Tuning a minibinder against a Calx-beta domain protein

The starting design is a 77-residue minibinder that lays its strands and a helix against a Calx-beta domain-containing protein from Flavobacteriales. All structures and outcomes here are computed, not measured.

Target sequence: MKKIINYIMVGILVSFAYNCEEDLPSGSTNYVTFETSPSGFTVDKDGTTTKDINVYTGNKTGSARTFNVSVDASSTLGASYSVPSTVTIPANSNVGALSVSVTDDDTLEFVPQTIVLNIEESASIDSGGSLVINVTEECPGTLVQFFLDLDTWPDETTWEIYDLSGTPTVIFSGGPYNNPADDFANLFFEFCLLPGDYGVVVYDSYGDGGPTYSVKAGATTLVGSTTLGGSSSSNTFTIE

Starting binder sequence: MKKFKLLGAKEYEGDIWFKFKDSDGKEFYVYVSDDNIVYIAYEENGELINMDSYIEISPNAQKDIDKVLEKIDEKGI

This is the structural model for those sequences.
Amino acid sequence: MKKIINYIMVGILVSFAYNCEEDLPSGSTNYVTFETSPSGFTVDKDGTTTKDINVYTGNKTGSARTFNVSVDASSTLGASYSVPSTVTIPANSNVGALSVSVTDDDTLEFVPQTIVLNIEESASIDSGGSLVINVTEECPGTLVQFFLDLDTWPDETTWEIYDLSGTPTVIFSGGPYNNPADDFANLFFEFCLLPGDYGVVVYDSYGDGGPTYSVKAGATTLVGSTTLGGSSSSNTFTIE
Amino acid sequence: MKKFKLLGAKEYEGDIWFKFKDSDGKEFYVYVSDDNIVYIAYEENGELINMDSYIEISPNAQKDIDKVLEKIDEKGI
Repeated sequence: MKKIINYIMVGILVSFAYNCEEDLPSGSTNYVTFETSPSGFTVDKDGTTTKDINVYTGNKTGSARTFNVSVDASSTLGASYSVPSTVTIPANSNVGALSVSVTDDDTLEFVPQTIVLNIEESASIDSGGSLVINVTEECPGTLVQFFLDLDTWPDETTWEIYDLSGTPTVIFSGGPYNNPADDFANLFFEFCLLPGDYGVVVYDSYGDGGPTYSVKAGATTLVGSTTLGGSSSSNTFTIE
Repeated sequence: MKKFKLLGAKEYEGDIWFKFKDSDGKEFYVYVSDDNIVYIAYEENGELINMDSYIEISPNAQKDIDKVLEKIDEKGI
């Protein structure tokens, strides 16, 4: 379809009924709504990220206008965030900006959490419904998946991930697990790793082996499926 | 008189279009230009396609979407 906009001409009498300069009539409903489908919100690791959300009004007025904003209880984001309680539309404008900030913490994941926003309605304000903002943590490196399949003795299994760039240092660890509740559990852990050399070690405190593990980055296998045969198993991998 | 529900707004080719739903569930977009011209469109495959409507009213009334919606309702668009 071409972008040519066609019109049906309806004859309406054009009149010059001059008013003195005025604010727009107060007898009309203000249409006030967030921009539709803004892009997702990726928060800098260990930092604070701010995103401006556009708010549109159906008309312009000669004075600045302020509308109330609230965070809906259905929001799932656990990390610290800031949403202003109002948005201001400048004089002679139909666009305002709501600056939303999120600070990264240990609760923010690579799976989206949400902030749900409303514009407060009244007899004179009609809003376009809630806005859902999807929030995720930025991974400045590579998302790495560690798979750990426990045996019938999960209380004997522990594991460590090492950074090998200098003196080997444990950066992640887990276990032991619960016997019998975690018998044969298939565990999944995801880490954000910067380029470098790493190690994975899985331990069996009894020393007869049993657990199976692997390490991947998406479709790339970094450590192939490995079953412990004794008290420990270790492998190294590199993130490019 | 039909009731219109505001569903949202978006920028399309430099203009801000307000999306409405009428009581029959039909969705359409409204934009009132600084030149006091009403544009009415529907969305098809991500594009806004003109409904061939033109309403010229007093300058203050054209910047009031309520007045535009009232005119749309009177004409049965």

On the binder's first strand, K5 forms a salt bridge with target D126, L6 nestles among target Y31, T33 and D126 to G128, and A9 pairs backbones with target T36. From the second strand, I16, F18 and F20 cover a patch around target Y31 and Y56. On the second helix, I65 rests against target Y31 and G58, while D66 hydrogen-bonds to target T29 and Y31. Each candidate is compared with the template, the best design so far.

1. What does G8L+A9L+M51Y do to the interaction with the target? It is predicted to loosen it, so the template stays. Binder G8 and A9 lie near target T33 and T36, while loop residue M51 makes no lasting contact. Leucines may crowd the close approach that backbone pairing needs, but the candidate cannot be placed reliably, so its contacts are unknown.

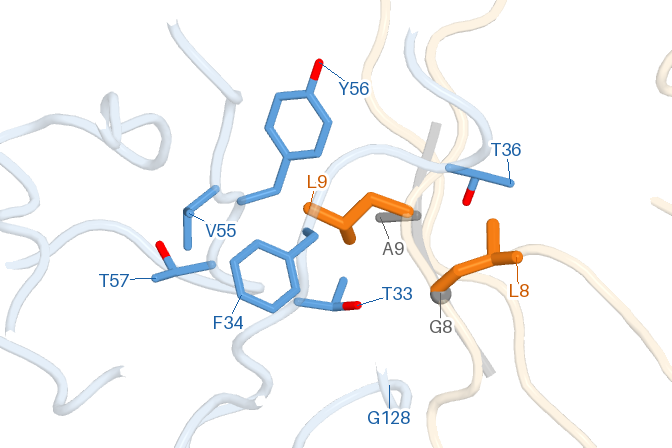
G8L and A9L are overlaid on the earlier pose near target T33, T36 and Y56, with old side chains gray, new ones orange and target residues blue. Here and below, any dashes link polar atoms that lie close in one sampled model; some don't hold up in repeat predictions, and the text doesn't count them.

2. Would A9E+I65F+K75N make the binder better? Probably not; it is predicted to be far worse and is dropped. Binder position 9 acquires a charge beside target Y56, and position 65 a rigid ring beside target Y31, while K75 has no regular partner to lose. With no dependable placement, the blame cannot be divided.

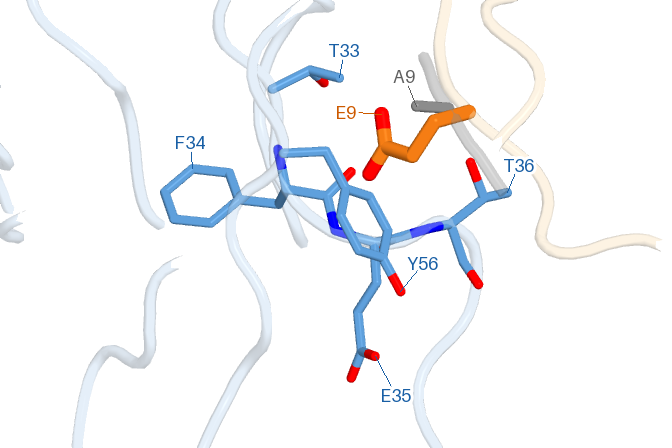
A9E is overlaid on the earlier pose near target E35, T36 and Y56.

3. After G8S+A9I+Y54K, how well does this binder bind? Far less well, by prediction, and the template stands. Binder Y54, in a loop, only grazes target Y7, I8 and V10 beforehand, and the new contacts are again uncertain. Every candidate so far enlarges binder A9, suggesting little room beside target T36, though none changes it alone.

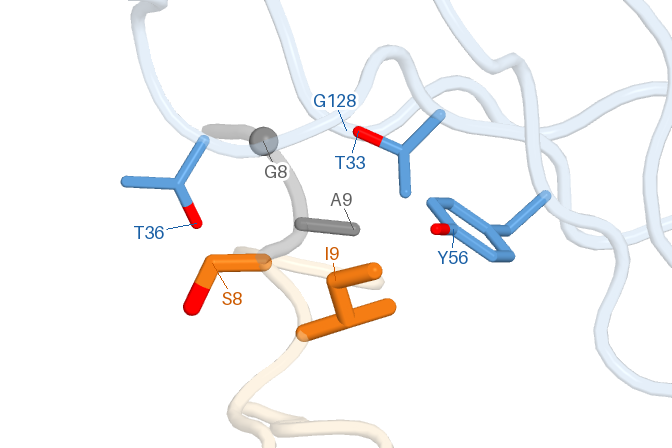
G8S and A9I appear with target T33, T36, Y56 and G128.

4. With I55A+E56Y+K63N, is binding tightened or loosened? Tightened, by the look of the model, and this becomes the template. The binder shifts, and where K63 on its first helix brushes target G58 and N59, the shorter N63 sits against N59 and hydrogen-bonds to it. That plausibly helps, though it is not isolated: binder A55 also skims target V10, while binder position 56 remains unengaged.

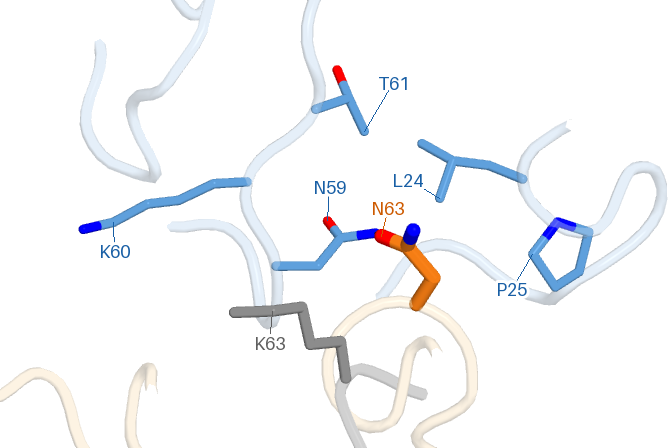
K63N appears near target N59 and K60, with the old binder overlaid on the new pose.

5. How would I16N+D66S change the binder's engagement with the target? It is expected to weaken it, so neither mutation is kept. Binder N16 still meets target Y56, but an amide is a less natural partner for that ring than isoleucine. Binder S66 still touches target Y31 but lacks aspartate's hydrogen bonds to T29 and Y31. As the binder shifts, its A9 loses backbone pairing with target T36, and new contacts with target G58 and N59 apparently fail to compensate.

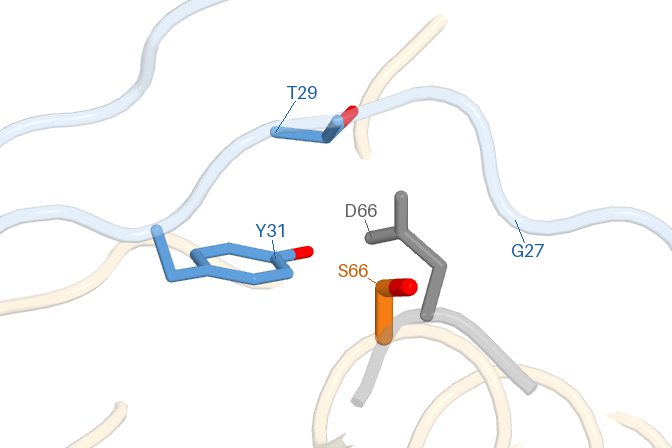
D66S appears near target T29 and Y31, with the old binder overlaid on the new pose.

6. What does W17Y+I65W do to the interaction? It tightens the modelled interaction, and both mutations join the template. Binder I65 leans only on target Y31; after a shift in pose, W65 spans Y31 and G58 and hydrogen-bonds to the G58 backbone. A broad indole suits a surface made of a tyrosine ring and exposed backbone. Binder position 17 has no consistent contact either way, making W65 the likelier contributor.

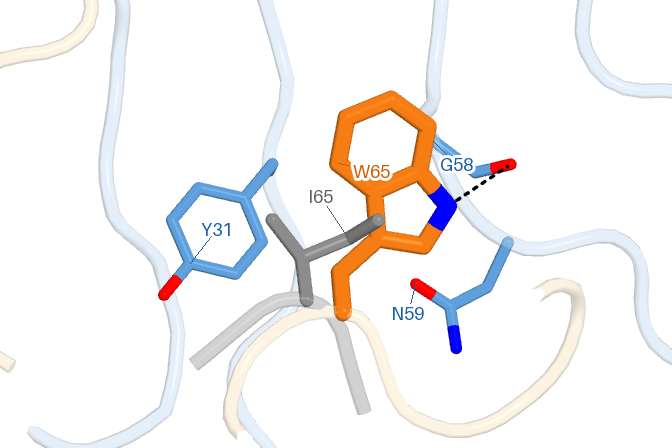
I65W appears with target Y31, G58 and N59.

7. Would N50L+W65F make the binder better? Probably not; the prediction looks worse, and the template stays. Binder F65 still covers target Y31 and G58, but trades the hydrogen bond to G58 for one from its own backbone to target N59. The pose moves, and binder L50 finds target I4. The smaller, wholly nonpolar ring may fit less well, though L50 could share responsibility.

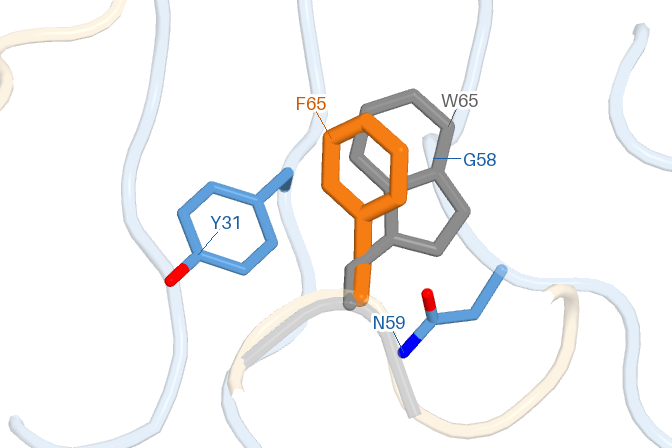
W65F appears near target Y31, G58 and N59, with the old binder overlaid on the new pose.

8. After L7F+N63L+D66S, how well does this binder bind? Much less well, the model suggests, so the candidate is discarded. The binder sits differently altogether: L63 loses target N59, S66 abandons target T29 and Y31 for D126, and position 7 grazes target Y56 instead of G128. The lost hydrogen bonds may be what holds the helices in register.

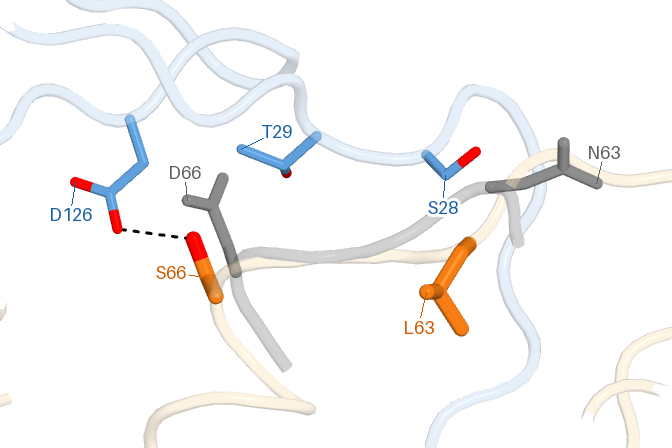
N63L and D66S appear with target S28, T29 and D126, with the old binder overlaid on the new pose.

9. With K10R+F20A, is binding tightened or loosened? Greatly loosened, by prediction, and the template is unchanged. Binder F20 presses against target Y31, which alanine no longer reaches, whereas K10R gives up only a glancing touch on target Y56. The binder also slips, breaking its D34 salt bridge with target K60 and its D66 bond to the target T29 backbone. The missing aromatic ring seems the likelier cause.

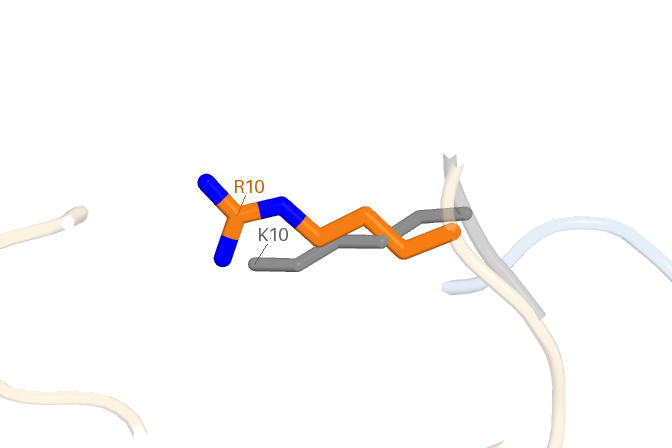
K10R is shown with the old binder overlaid on the new pose and no target residue near enough to draw.

10. How would Q62R+W65Y change engagement? It leaves predicted engagement about the same, so the template stays. Binder Y65 keeps a ring against target Y31 and G58 without the hydrogen bond, and position 62 remains marginal. The binder's first strand gains contacts with target V32, S127 and G129, while the salt bridge to target K60 goes. These changes may cancel.

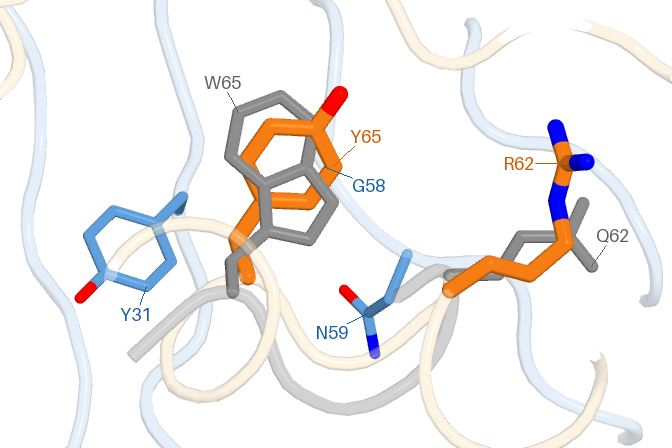
Q62R and W65Y appear with target Y31, G58 and N59.

11. What does G8A+Y29W+A55I do to the interaction? It is computed to tighten it, giving a new template with the original I55 restored. Binder A8 only brushes target T33 and T36, much as glycine does, and neither W29 nor I55 holds a contact, so local contacts do not explain the gain. It may be indirect: binder K5 gains a hydrogen bond to the target S127 backbone, and binder L6 reaches target V32 and bonds to D126, although binder F18 leaves target T33.

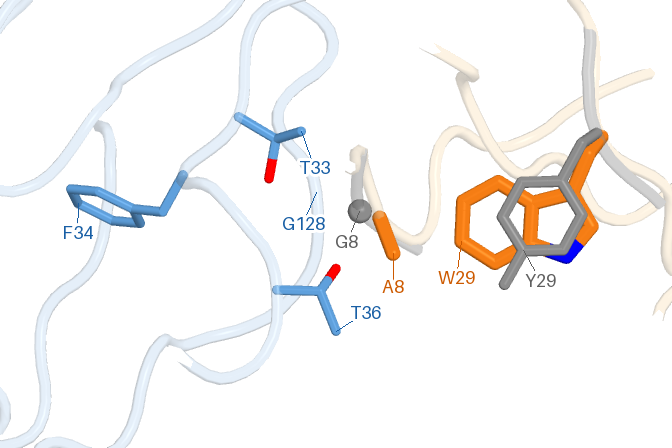
G8A and Y29W appear with target T33, F34, T36 and G128.

12. Would A8V+W65H+D66N make the binder better? Probably not; it looks far worse in the model and is set aside. Binder N66 keeps only its bond to the target T29 backbone, suggesting that a neutral amide serves the T29 and Y31 hydroxyls less well than a carboxylate. Binder H65 still bonds to target G58 but loses N59, and V8 remains in light contact. The accompanying shift also costs binder L6 and N63 contacts.

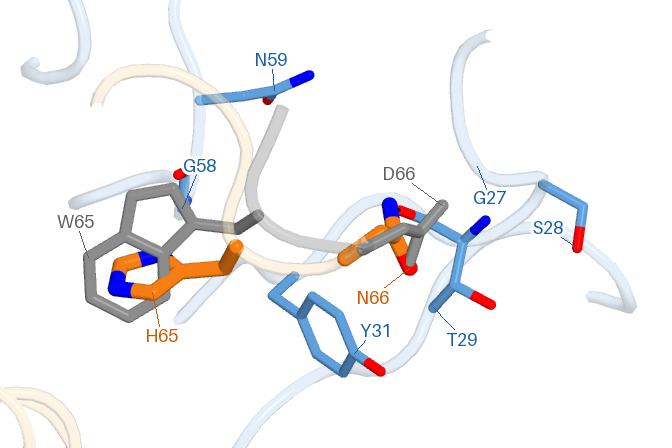
W65H and D66N appear near target T29, Y31 and G58, with the old binder overlaid on the new pose.

13. After L6F+F18V, how well does this binder bind? It is expected to bind far less well, and the template stands. Binder F18 lies across target Y56, T57 and G58, a surface that valine hardly reaches. Binder F6 keeps leucine's neighbors but loses the backbone hydrogen bond to target D126, and adjacent K5 loses its salt bridges with target E121 and D126. A gap at one site and crowding at the other could both contribute.

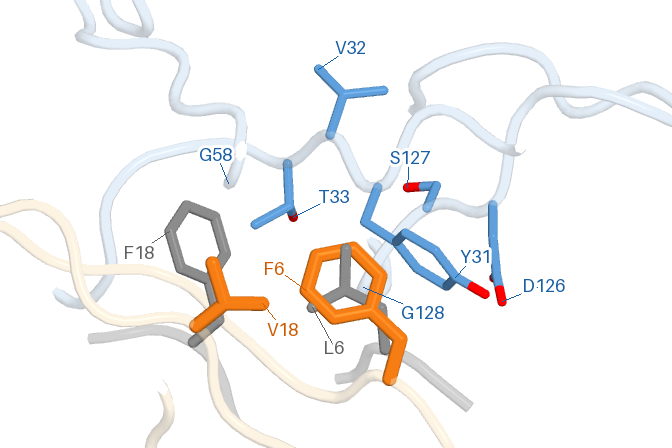
L6F and F18V appear with target Y31, T33, G58 and D126.

14. With N63K+W65Y, is binding tightened or loosened? Loosened, going by the prediction, so neither is adopted. Binder K63 touches target N59 without the hydrogen bond, and binder Y65 retains target Y31 and G58 but loses N59 and the G58 hydrogen bond. Since tyrosine is tolerated in candidate 10, suspicion falls on the lysine, although the template has changed since then.

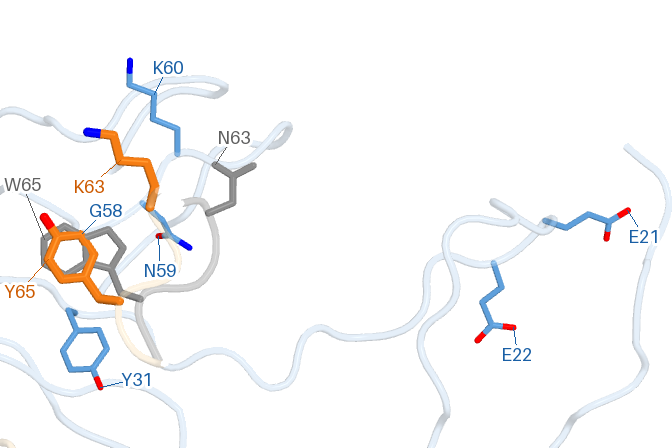
N63K and W65Y appear with target Y31, G58, N59 and K60.

15. How would F4Y+A8N change engagement? It leaves computed engagement essentially unchanged, and the template is retained. Binder position 4 skims target D126 with either ring. Binder N8 adds a hydrogen bond to target T36 and binder F18 regains target T33, but binder L6 loses target S127. The new bond may simply replace one to water.

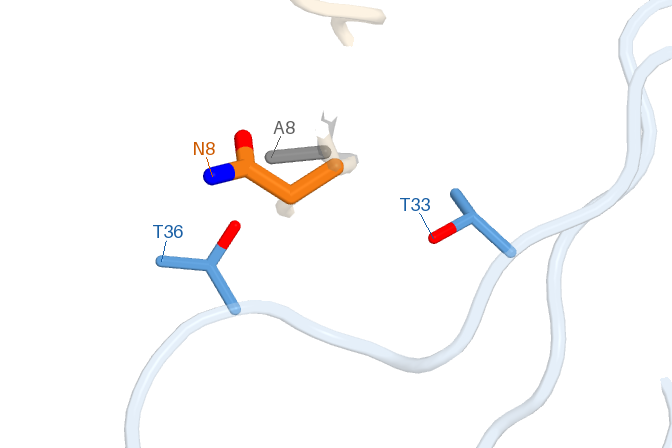
A8N appears with target T33 and T36.

The best design is candidate 11, which carries G8A+W17Y+Y29W+E56Y+K63N+I65W. It is predicted to be far better than the start, with a confidently modelled interface.

Final binder sequence: MKKFKLLAAKEYEGDIYFKFKDSDGKEFWVYVSDDNIVYIAYEENGELINMDSYIYISPNAQNDWDKVLEKIDEKGI

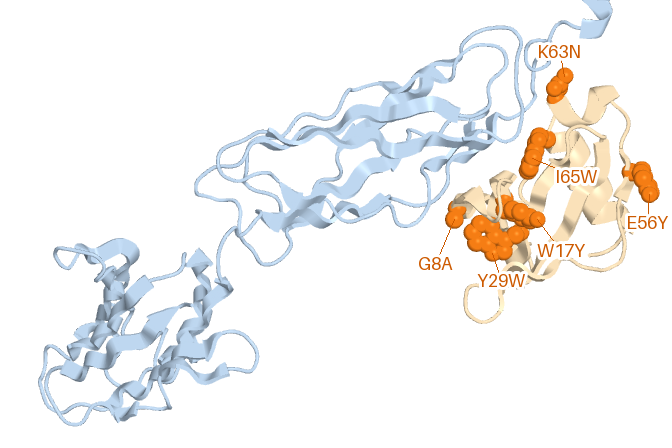
The final complex shows the target in pale blue and the binder in pale orange, with side chains that differ from the start as orange spheres.

So what does this target want? The predictions favor a closely fitting first strand on the binder: positive K5 for target E121 and D126, leucine at 6, and backbone pairing from L7 and a small A9 to target G129 and T36. They favor hydrophobic cover from binder I16, F18, F20 and L69 around target Y31 and Y56. On the helices, they favor asparagine at 63 beside target N59, a broad ring at 65, preferably tryptophan, across target Y31 and G58, and aspartate at 66 for target T29 and Y31.

Because the mutations come in groups, each preference is an inference. With that caution, the predictions argue against enlarging binder positions 6 or 9, trimming the rings at 18 or 20, and giving up the asparagine at 63 or the carboxylate at 66.